# How a Two-Helix Minibinder Meets a DUF2007 Domain-Containing Protein

The most distinctive residue of this site is a lysine on a late helix of the target, a positive charge at the rim of a surface that is otherwise largely hydrophobic. The target is a DUF2007 domain-containing protein from Bacillota, and the binder is a 63-residue minibinder that lays two helices across it. Structures and binding effects alike were computed here, not measured in an experiment.

Target sequence: MRKLQTQDIFNTFRIIKKANLKEEIKPIIKMAGSGELNIEDVGIEGILGVIEIMTESKAEQAIYEVLSGPFEMDPAKIRHMDLIELAANLETLSKENDLKRFFTLLAGLLSKK

Starting binder sequence: SKDIEDLIAFNKFMVKLYDYKMEVKKKLAESDDEDEKKKLKFLIFLLELAEIIGFIITIGALN

Computed backbone of the complex, before any changes:
């Protein structure tokens, strides 16, 4: 397993474009803007709102393709991975990469006020 | 634009999601109940999955 790198951003962009996922992403972004994604009041429902995109098979496949970079394995292996092994790999990826900082910087850069 | 404001809100939500994950991890470390531990471990799995999906969503929304 490797850390997320610049190539993963560009690969993710290409994967989303190839899978035509932009229309599936828009409603989730709009839910956040309307306050419907609210971790404080609904807990698990806020989490599931983000995960909802996986109900589309093309989005599920795109997730395996994105993970195949840092996991250093074929998407097919990720699709058939044991859930305990997947959880361990996701935990390692989360520990090795500061995604909180990524989301914080993105929000700050988009907001100039 | 409204699209940018929505994306700002999404990334702020993702920061809150991370903070909630850290609270759940603290609860897990303090728990002596095996059934609670299993539930908290599964919740952490969902939170970490949501972080990756949130990363994908953010990049997709940037065009």

That lysine is the target's K100. In the starting model, the binder's helix 1 met it with V15, Y18 and D19, the last through a salt bridge. Helix 1 also ran past the target's A32, L37 and L110, while helix 2 lay along I51, I63, L67 and L90. Each mutant below was compared with the template, meaning the best design so far. Residues named in headings belong to the target.

## The K100 rim and the K22 corner

The first mutant combined A9T, Y18W and N63S. In the starting design, binder A9 packed against target A32, Y18 lay against K100, and N63, at the binder's C-terminus, touched and hydrogen-bonded to K22. Predicted affinity rose, and the triple mutant became the template. T9 now also reached G33, W18 stayed on K100, and S63 packed against target F13 while its backbone hydrogen-bonded to K22. The added contacts may have helped, but the three substitutions were not separated.

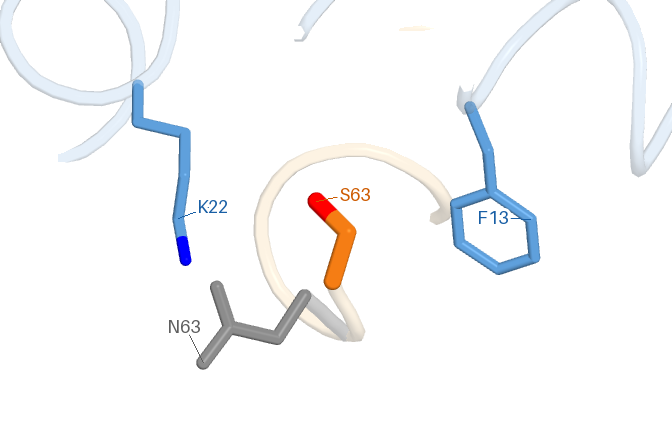
Close-up of N63S with the target's F13 and K22; the old side chain is gray, the new one orange and the target's residues blue. Only one of the repeated predictions is pictured each time, with dashes for its possible hydrogen bonds; only those that persist from model to model count as bonds in the text.

The next mutant carried D6N, I8V and K39R. On helix 1, D6 touched target I29 and G33, and I8 touched L110 and S111; K39, at the start of helix 2, had no steady partner. Computed binding went down, so the template stayed. N6 kept its neighbors and R39 still found none, while V8 exchanged S111 for A107. Valine's smaller side chain may have filled this spot less well.

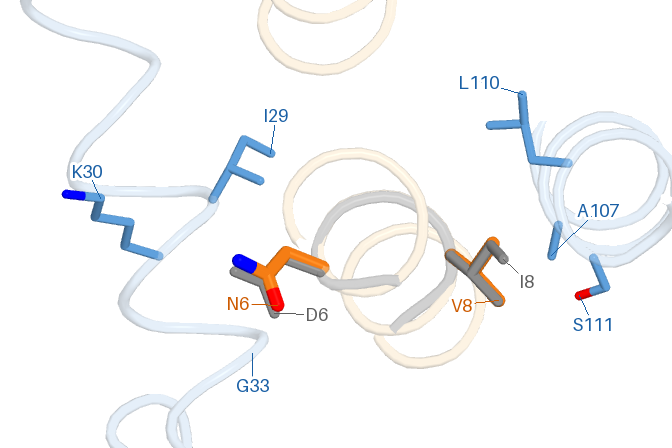
Close-up of D6N and I8V with the target's I29, K30, G33, A107, L110 and S111.

D6N and K39R returned in a mutant with E48R. In the template, helix 2's E48 packed on target L90, E91 and S94, and its side chain hydrogen-bonded to the backbone of E91. Predicted affinity was essentially unchanged, and the template was kept. R48 held the same three neighbors without that hydrogen bond. A positive charge near E91 may have offset the loss.

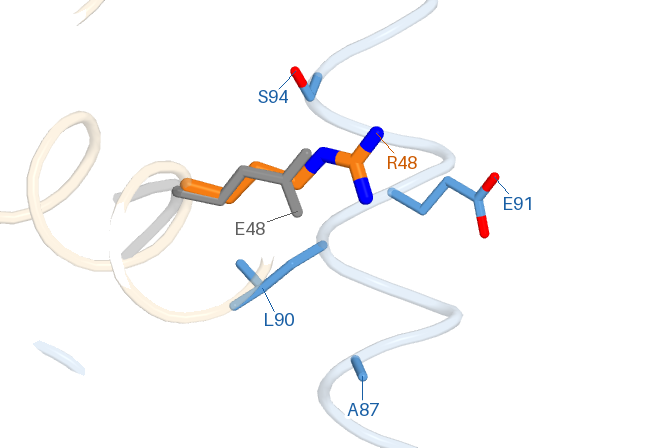
Close-up of E48R with the target's A87, L90, E91 and S94.

## The hydrophobic surface from I28 to L110

Another mutant joined L7I, F10L and L62F. Binder L7 packed on target L110, F10 spanned I28, I29, A32 and L37, and L62, near the end of helix 2, touched L106. The combination was predicted to destabilize the complex severely, and the template did not change. I7 held L110 and F62 added it, but L10 kept only A32. The smaller leucine probably could not cover the surface that phenylalanine had covered.

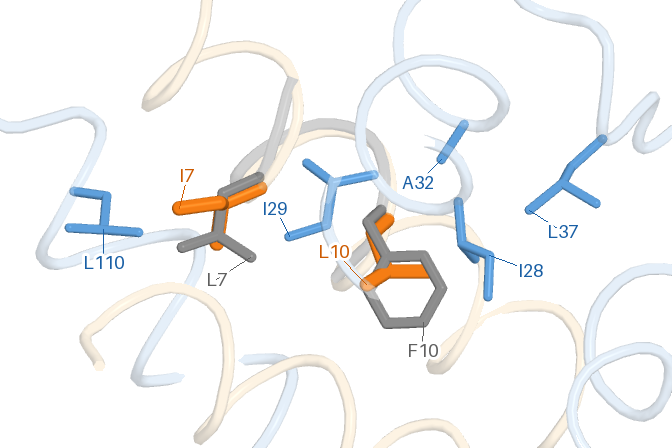
Close-up of F10L and L7I with the target's I28, I29, A32, L37 and L110.

F10L was then tried with F45Y and E48A. Besides the F10 contacts just described, the template had F45 on target L86, A87 and L90, and E48 on L90, E91 and S94. Computed binding dropped sharply, leaving the template in place. L10 again retained only A32, Y45 shifted to A87 and A88, and A48 lost S94 and the hydrogen bond to E91. Lost coverage by F10 is a likely contributor, though the other two changes could also have cost binding.

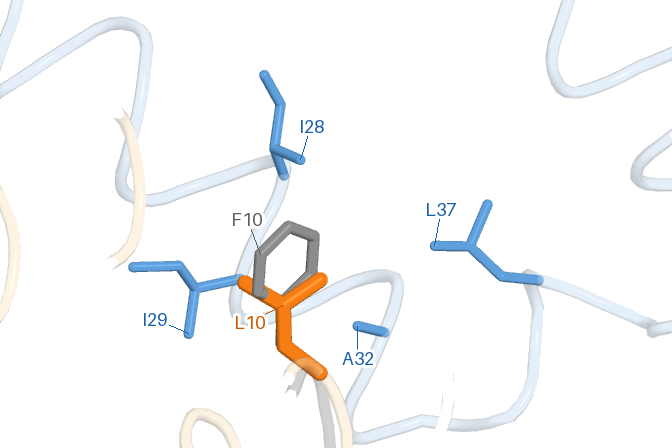
Close-up of F10L with the target's I28, I29, A32 and L37.

A further mutant brought together I8H, K16Y and I59S. Binder I8 packed on target L110 and S111, K16 on I39, and helix 2's I59 on I9, T12, F13 and I16. Predicted affinity fell heavily, and the template stood. H8 moved to A107 and S111, hydrogen-bonding to the A107 backbone; Y16 added V42; S59 kept only T12 and F13. A small polar serine was probably a poor substitute for isoleucine in this hydrophobic patch, but its share of the loss is unknown.

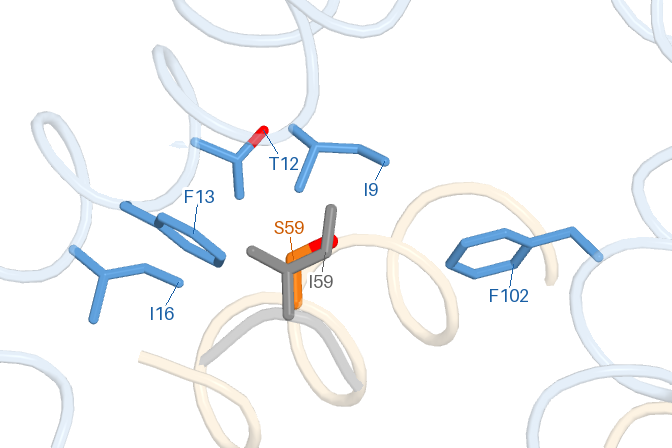
Close-up of I59S with the target's I9, T12, F13, I16 and F102.

## Between A32, L37 and K100

T9E, D19L and L49V made up the next mutant. Binder T9 packed on target A32 and G33, D19 formed the salt bridge with K100, and L49 lightly touched I51 and L90. The change was predicted to destabilize the complex strongly, so the template was retained. E9 stayed beside A32 and G33, L19 had no steady contact, and V49 only grazed L90. Losing the charge pairing with K100 probably hurt, although the effect of T9E cannot be separated from it.

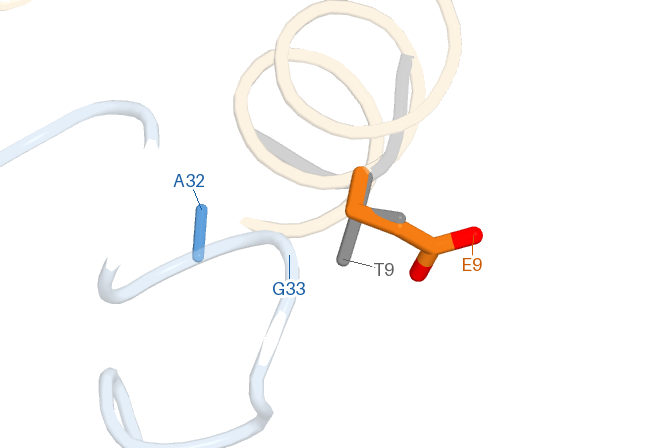
Close-up of T9E with the target's A32 and G33.

One mutant paired D6N with I8L and F13M. D6 lay on target I29 and G33, I8 on L110 and S111, and binder F13 on L37 and V50. Computed binding went down by a large margin; the template remained as before. N6 kept its contacts and L8 even added A107, while M13 held L37, gained I39 and lost V50. Methionine lacks phenylalanine's aromatic ring, which may have mattered here, but the contacts alone do not explain so large a fall.

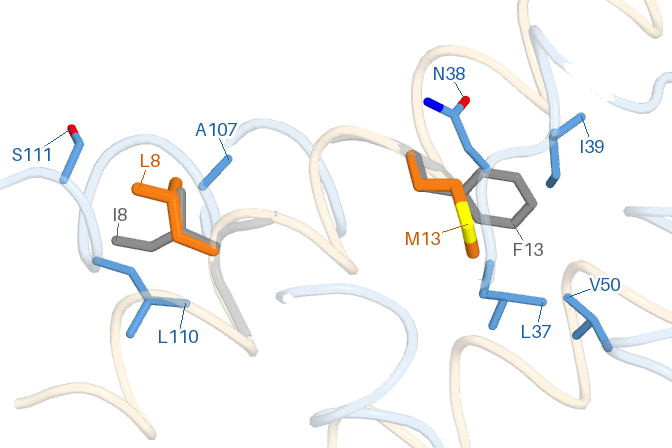
Close-up of F13M and I8L with the target's L37, N38, I39, V50, A107, L110 and S111.

## The L67–L93 strip and the I9–I16 patch

L7I reappeared alongside K12E and I52P. Binder L7 packed on target L110, K12 brushed A107, and I52, in the middle of helix 2, sat on L67 and L93. The predicted effect on affinity was close to nil, and the template was not replaced. I7 added I29, E12 still brushed A107, and P52 kept both leucines. Proline usually disfavors the middle of a helix, so preserved contacts are a thin basis for trusting this substitution.

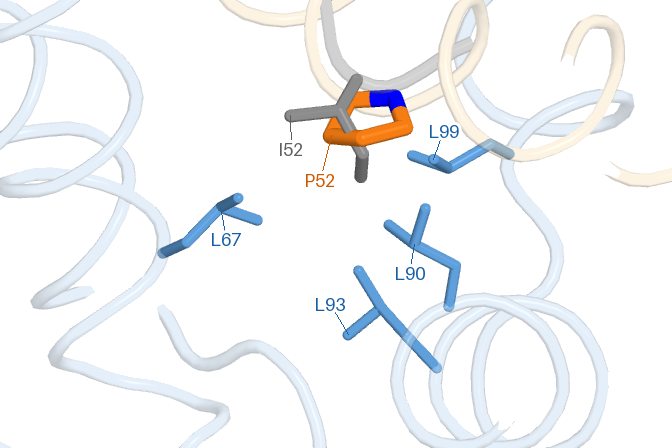
Close-up of I52P with the target's L67, L90, L93 and L99.

D6N, L46Y and I59V came next. D6 touched target I29 and G33, helix 2's L46 packed on I51, and I59 covered I9, T12, F13 and I16. Predicted affinity fell, and the template carried on. N6 and Y46 kept their partners, whereas V59 lost I16. The shorter valine may have left that edge of the patch less well filled.

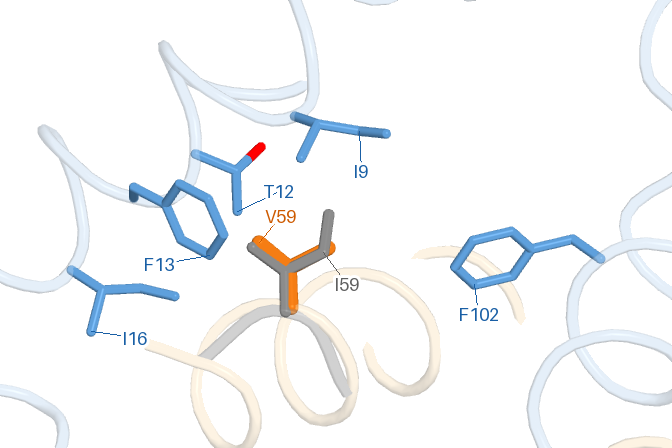
Close-up of I59V with the target's I9, T12, F13, I16 and F102.

The following mutant held W18T, I57M and T58G. W18 lay on target K100; on helix 2, I57 packed on I25, I28 and I29, and T58 on F102 and L106. The set was predicted to destabilize the complex, and the template was unchanged. T18 kept K100 and added F103, M57 kept I25 but exchanged I28 and I29 for M54, and G58 lost both its partners. With no side chain, glycine probably left a gap, though the other substitutions may have contributed.

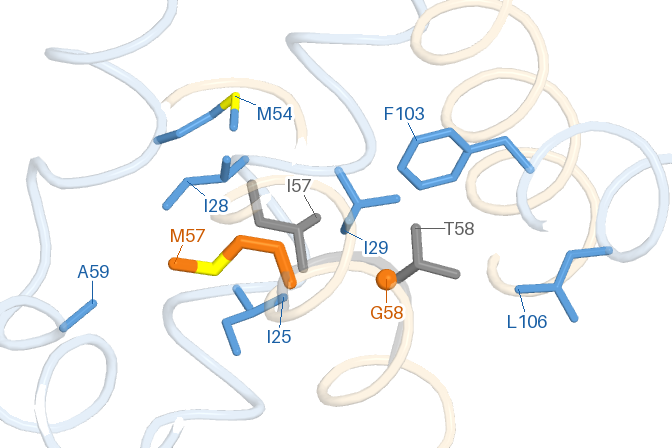
Close-up of I57M and T58G with the target's I25, I28, I29, M54, A59, F103 and L106.

W18Y, I52F and S63A were combined in another mutant. W18 rested on target K100, I52 on L67 and L93, and S63 on F13, with its backbone hydrogen-bonded to K22. Computed binding held steady, and the template was carried forward unaltered. Y18 stayed on K100, F52 added V66, and A63 preserved both interactions. The K22 hydrogen bond came from the backbone, which may be why losing serine's hydroxyl made little difference.

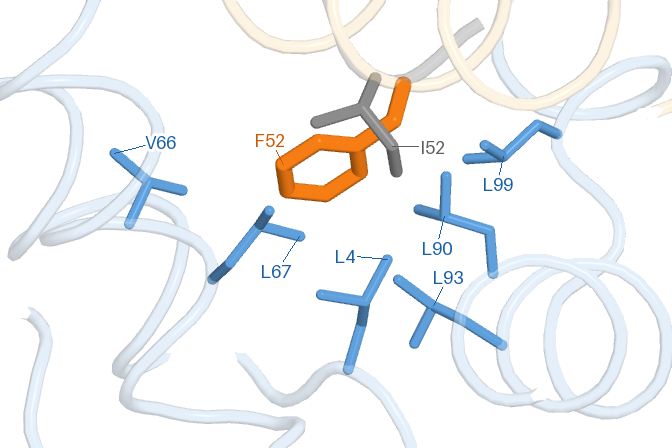
Close-up of I52F with the target's L4, V66, L67, L90, L93 and L99.

## From A32 across to I51 and S94

F10I, L46M and A50L formed the next mutant. Binder F10 covered target I28, I29, A32 and L37, L46 packed on I51, and A50 on V50. Predicted affinity fell steeply, so the template kept its place. I10 retained only A32, while M46 gained I44 and L48, and L50 gained I47. The new contacts on helix 2 evidently did not compensate in the model, and the loss of F10's broad aromatic surface is a plausible reason.

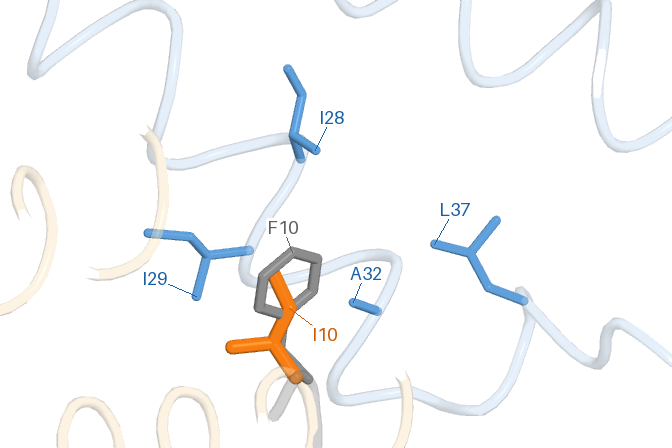
Close-up of F10I with the target's I28, I29, A32 and L37.

D6N, W18Y and I52F were then tested together. D6 sat on target I29 and G33, W18 on K100, and I52 on L67 and L93. The complex was predicted to be about as stable as before, and the template persisted. N6 and Y18 kept their neighbors, and F52 again added V66. Tyrosine, like tryptophan, offers K100 an aromatic face, which may explain the tolerance at position 18.

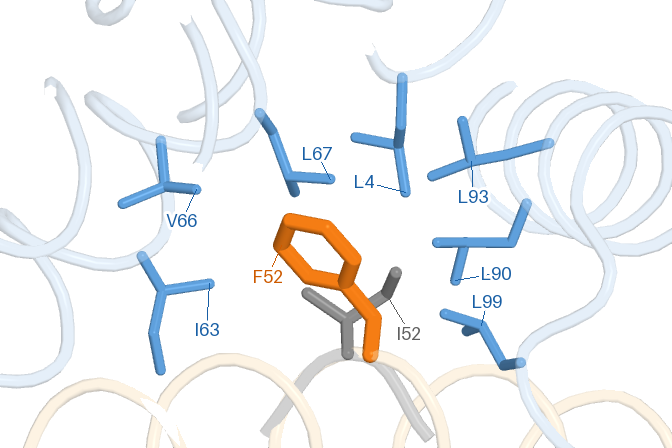
Close-up of I52F with the target's L4, I63, V66, L67, L90, L93 and L99.

Another combination was D6N, W18Y and E48R. D6 and W18 made the contacts just described, and E48 packed on target L90, E91 and S94 with its hydrogen bond to the E91 backbone. Computed binding barely moved, and the template was held. All three new residues kept the old packing partners, but R48 lacked the hydrogen bond. As before, the charge attraction to E91 may have made up for it.

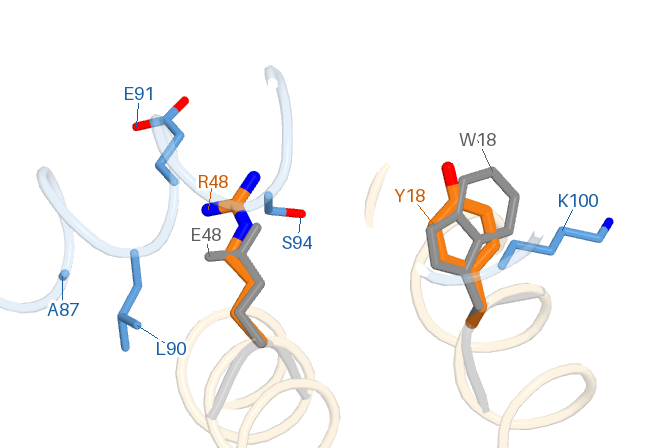
Close-up of E48R and W18Y with the target's A87, L90, E91, S94 and K100.

K21R, E48R and I52V followed. K21 hydrogen-bonded to target S94 from helix 1, E48 made the contacts just described, and I52 packed on L67 and L93. Predicted affinity rose, and this mutant became the new template. R21 kept its hydrogen bond, R48 kept its packing, and V52 held L67 but lost L93; nearby, binder F55 gained L99 and F103. Those gains may have helped, but the contacts do not show which substitution mattered most.

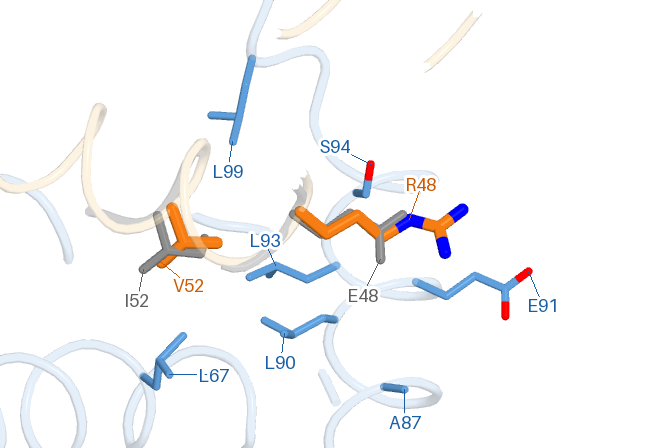
Close-up of E48R and I52V with the target's L67, A87, L90, E91, L93, S94 and L99.

## The I63 and F102 surfaces

Y20F, I56L and T58I were introduced into that template. Y20 had no steady target contact, I56 packed on target T12, I16, I63 and V66, and T58 on F102 and L106. Computed binding went down greatly, and the template survived intact. F20 brushed I47, L56 lost T12 and V66 but gained A62, and I58 exchanged L106 for F103. Altered side-chain shape may have disturbed the packing, but these contacts do not account for the size of the drop.

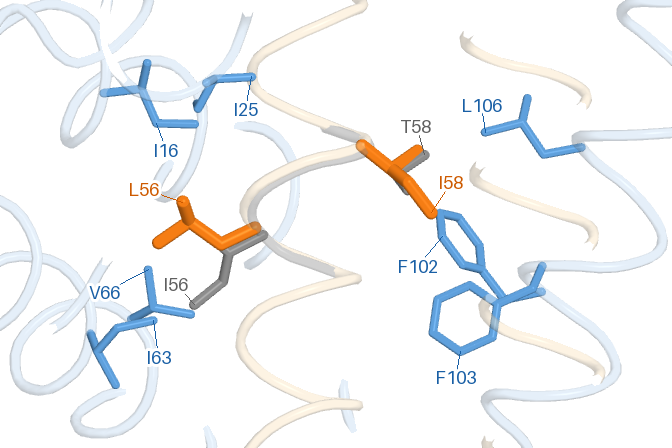
Close-up of I56L and T58I with the target's I16, I25, I63, V66, F102, F103 and L106.

## The assembled interface

The best design overall was the K21R, E48R, I52V mutant, which also carried A9T, Y18W and N63S from the first round. It was predicted to bind better than the starting design.

Final binder sequence: SKDIEDLITFNKFMVKLWDYRMEVKKKLAESDDEDEKKKLKFLIFLLRLAEVIGFIITIGALS

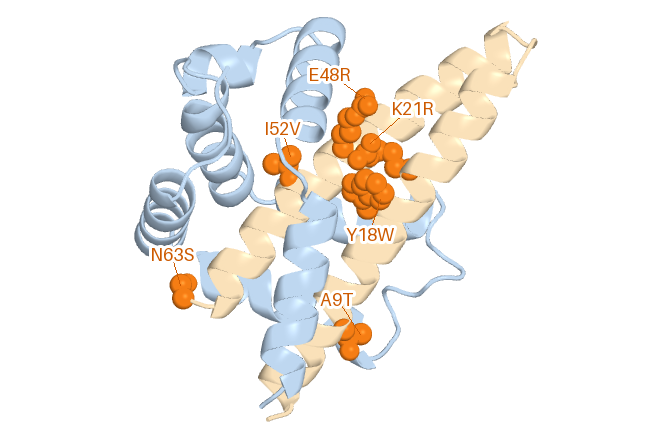
The whole final complex, with the target pale blue, the binder pale orange and the side chains that differ from the start shown as orange spheres.

## What this target wants from a binder

The predictions favor a broad aromatic side chain at position 10, across the target's I28, I29, A32 and L37. Leucine and isoleucine there lost most of those contacts, and every mutant carrying them fell far behind, always with other changes present. Phenylalanine at 13 and isoleucine at 8 also look worth keeping, with less certainty about the reason.

On helix 2, the predictions favor isoleucine at 59 against the target's I9, T12, F13 and I16. The valine mutant did worse and the serine mutant much worse, again in combinations. I56, I57 and T58 are best left alone, since the mutants that changed them lost predicted affinity. Position 52 is more forgiving: valine was part of an improved design, and phenylalanine was neutral in two combinations. Proline was neutral too, but remains a risk within a helix.

At the rim, an aromatic residue at 18 suits K100, with tryptophan and tyrosine nearly interchangeable, and an acid at 19 can pair with its charge. Arginine at 48 is well tolerated beside E91, and arginine at 21 can keep the hydrogen bond to S94. At the K22 corner, serine and alanine at 63 both allow the backbone hydrogen bond.

What to avoid, as far as these predictions go, is trimming the large hydrophobic side chains that cover the center, placing polar groups in the I9–I16 patch, or giving up the acid that faces K100.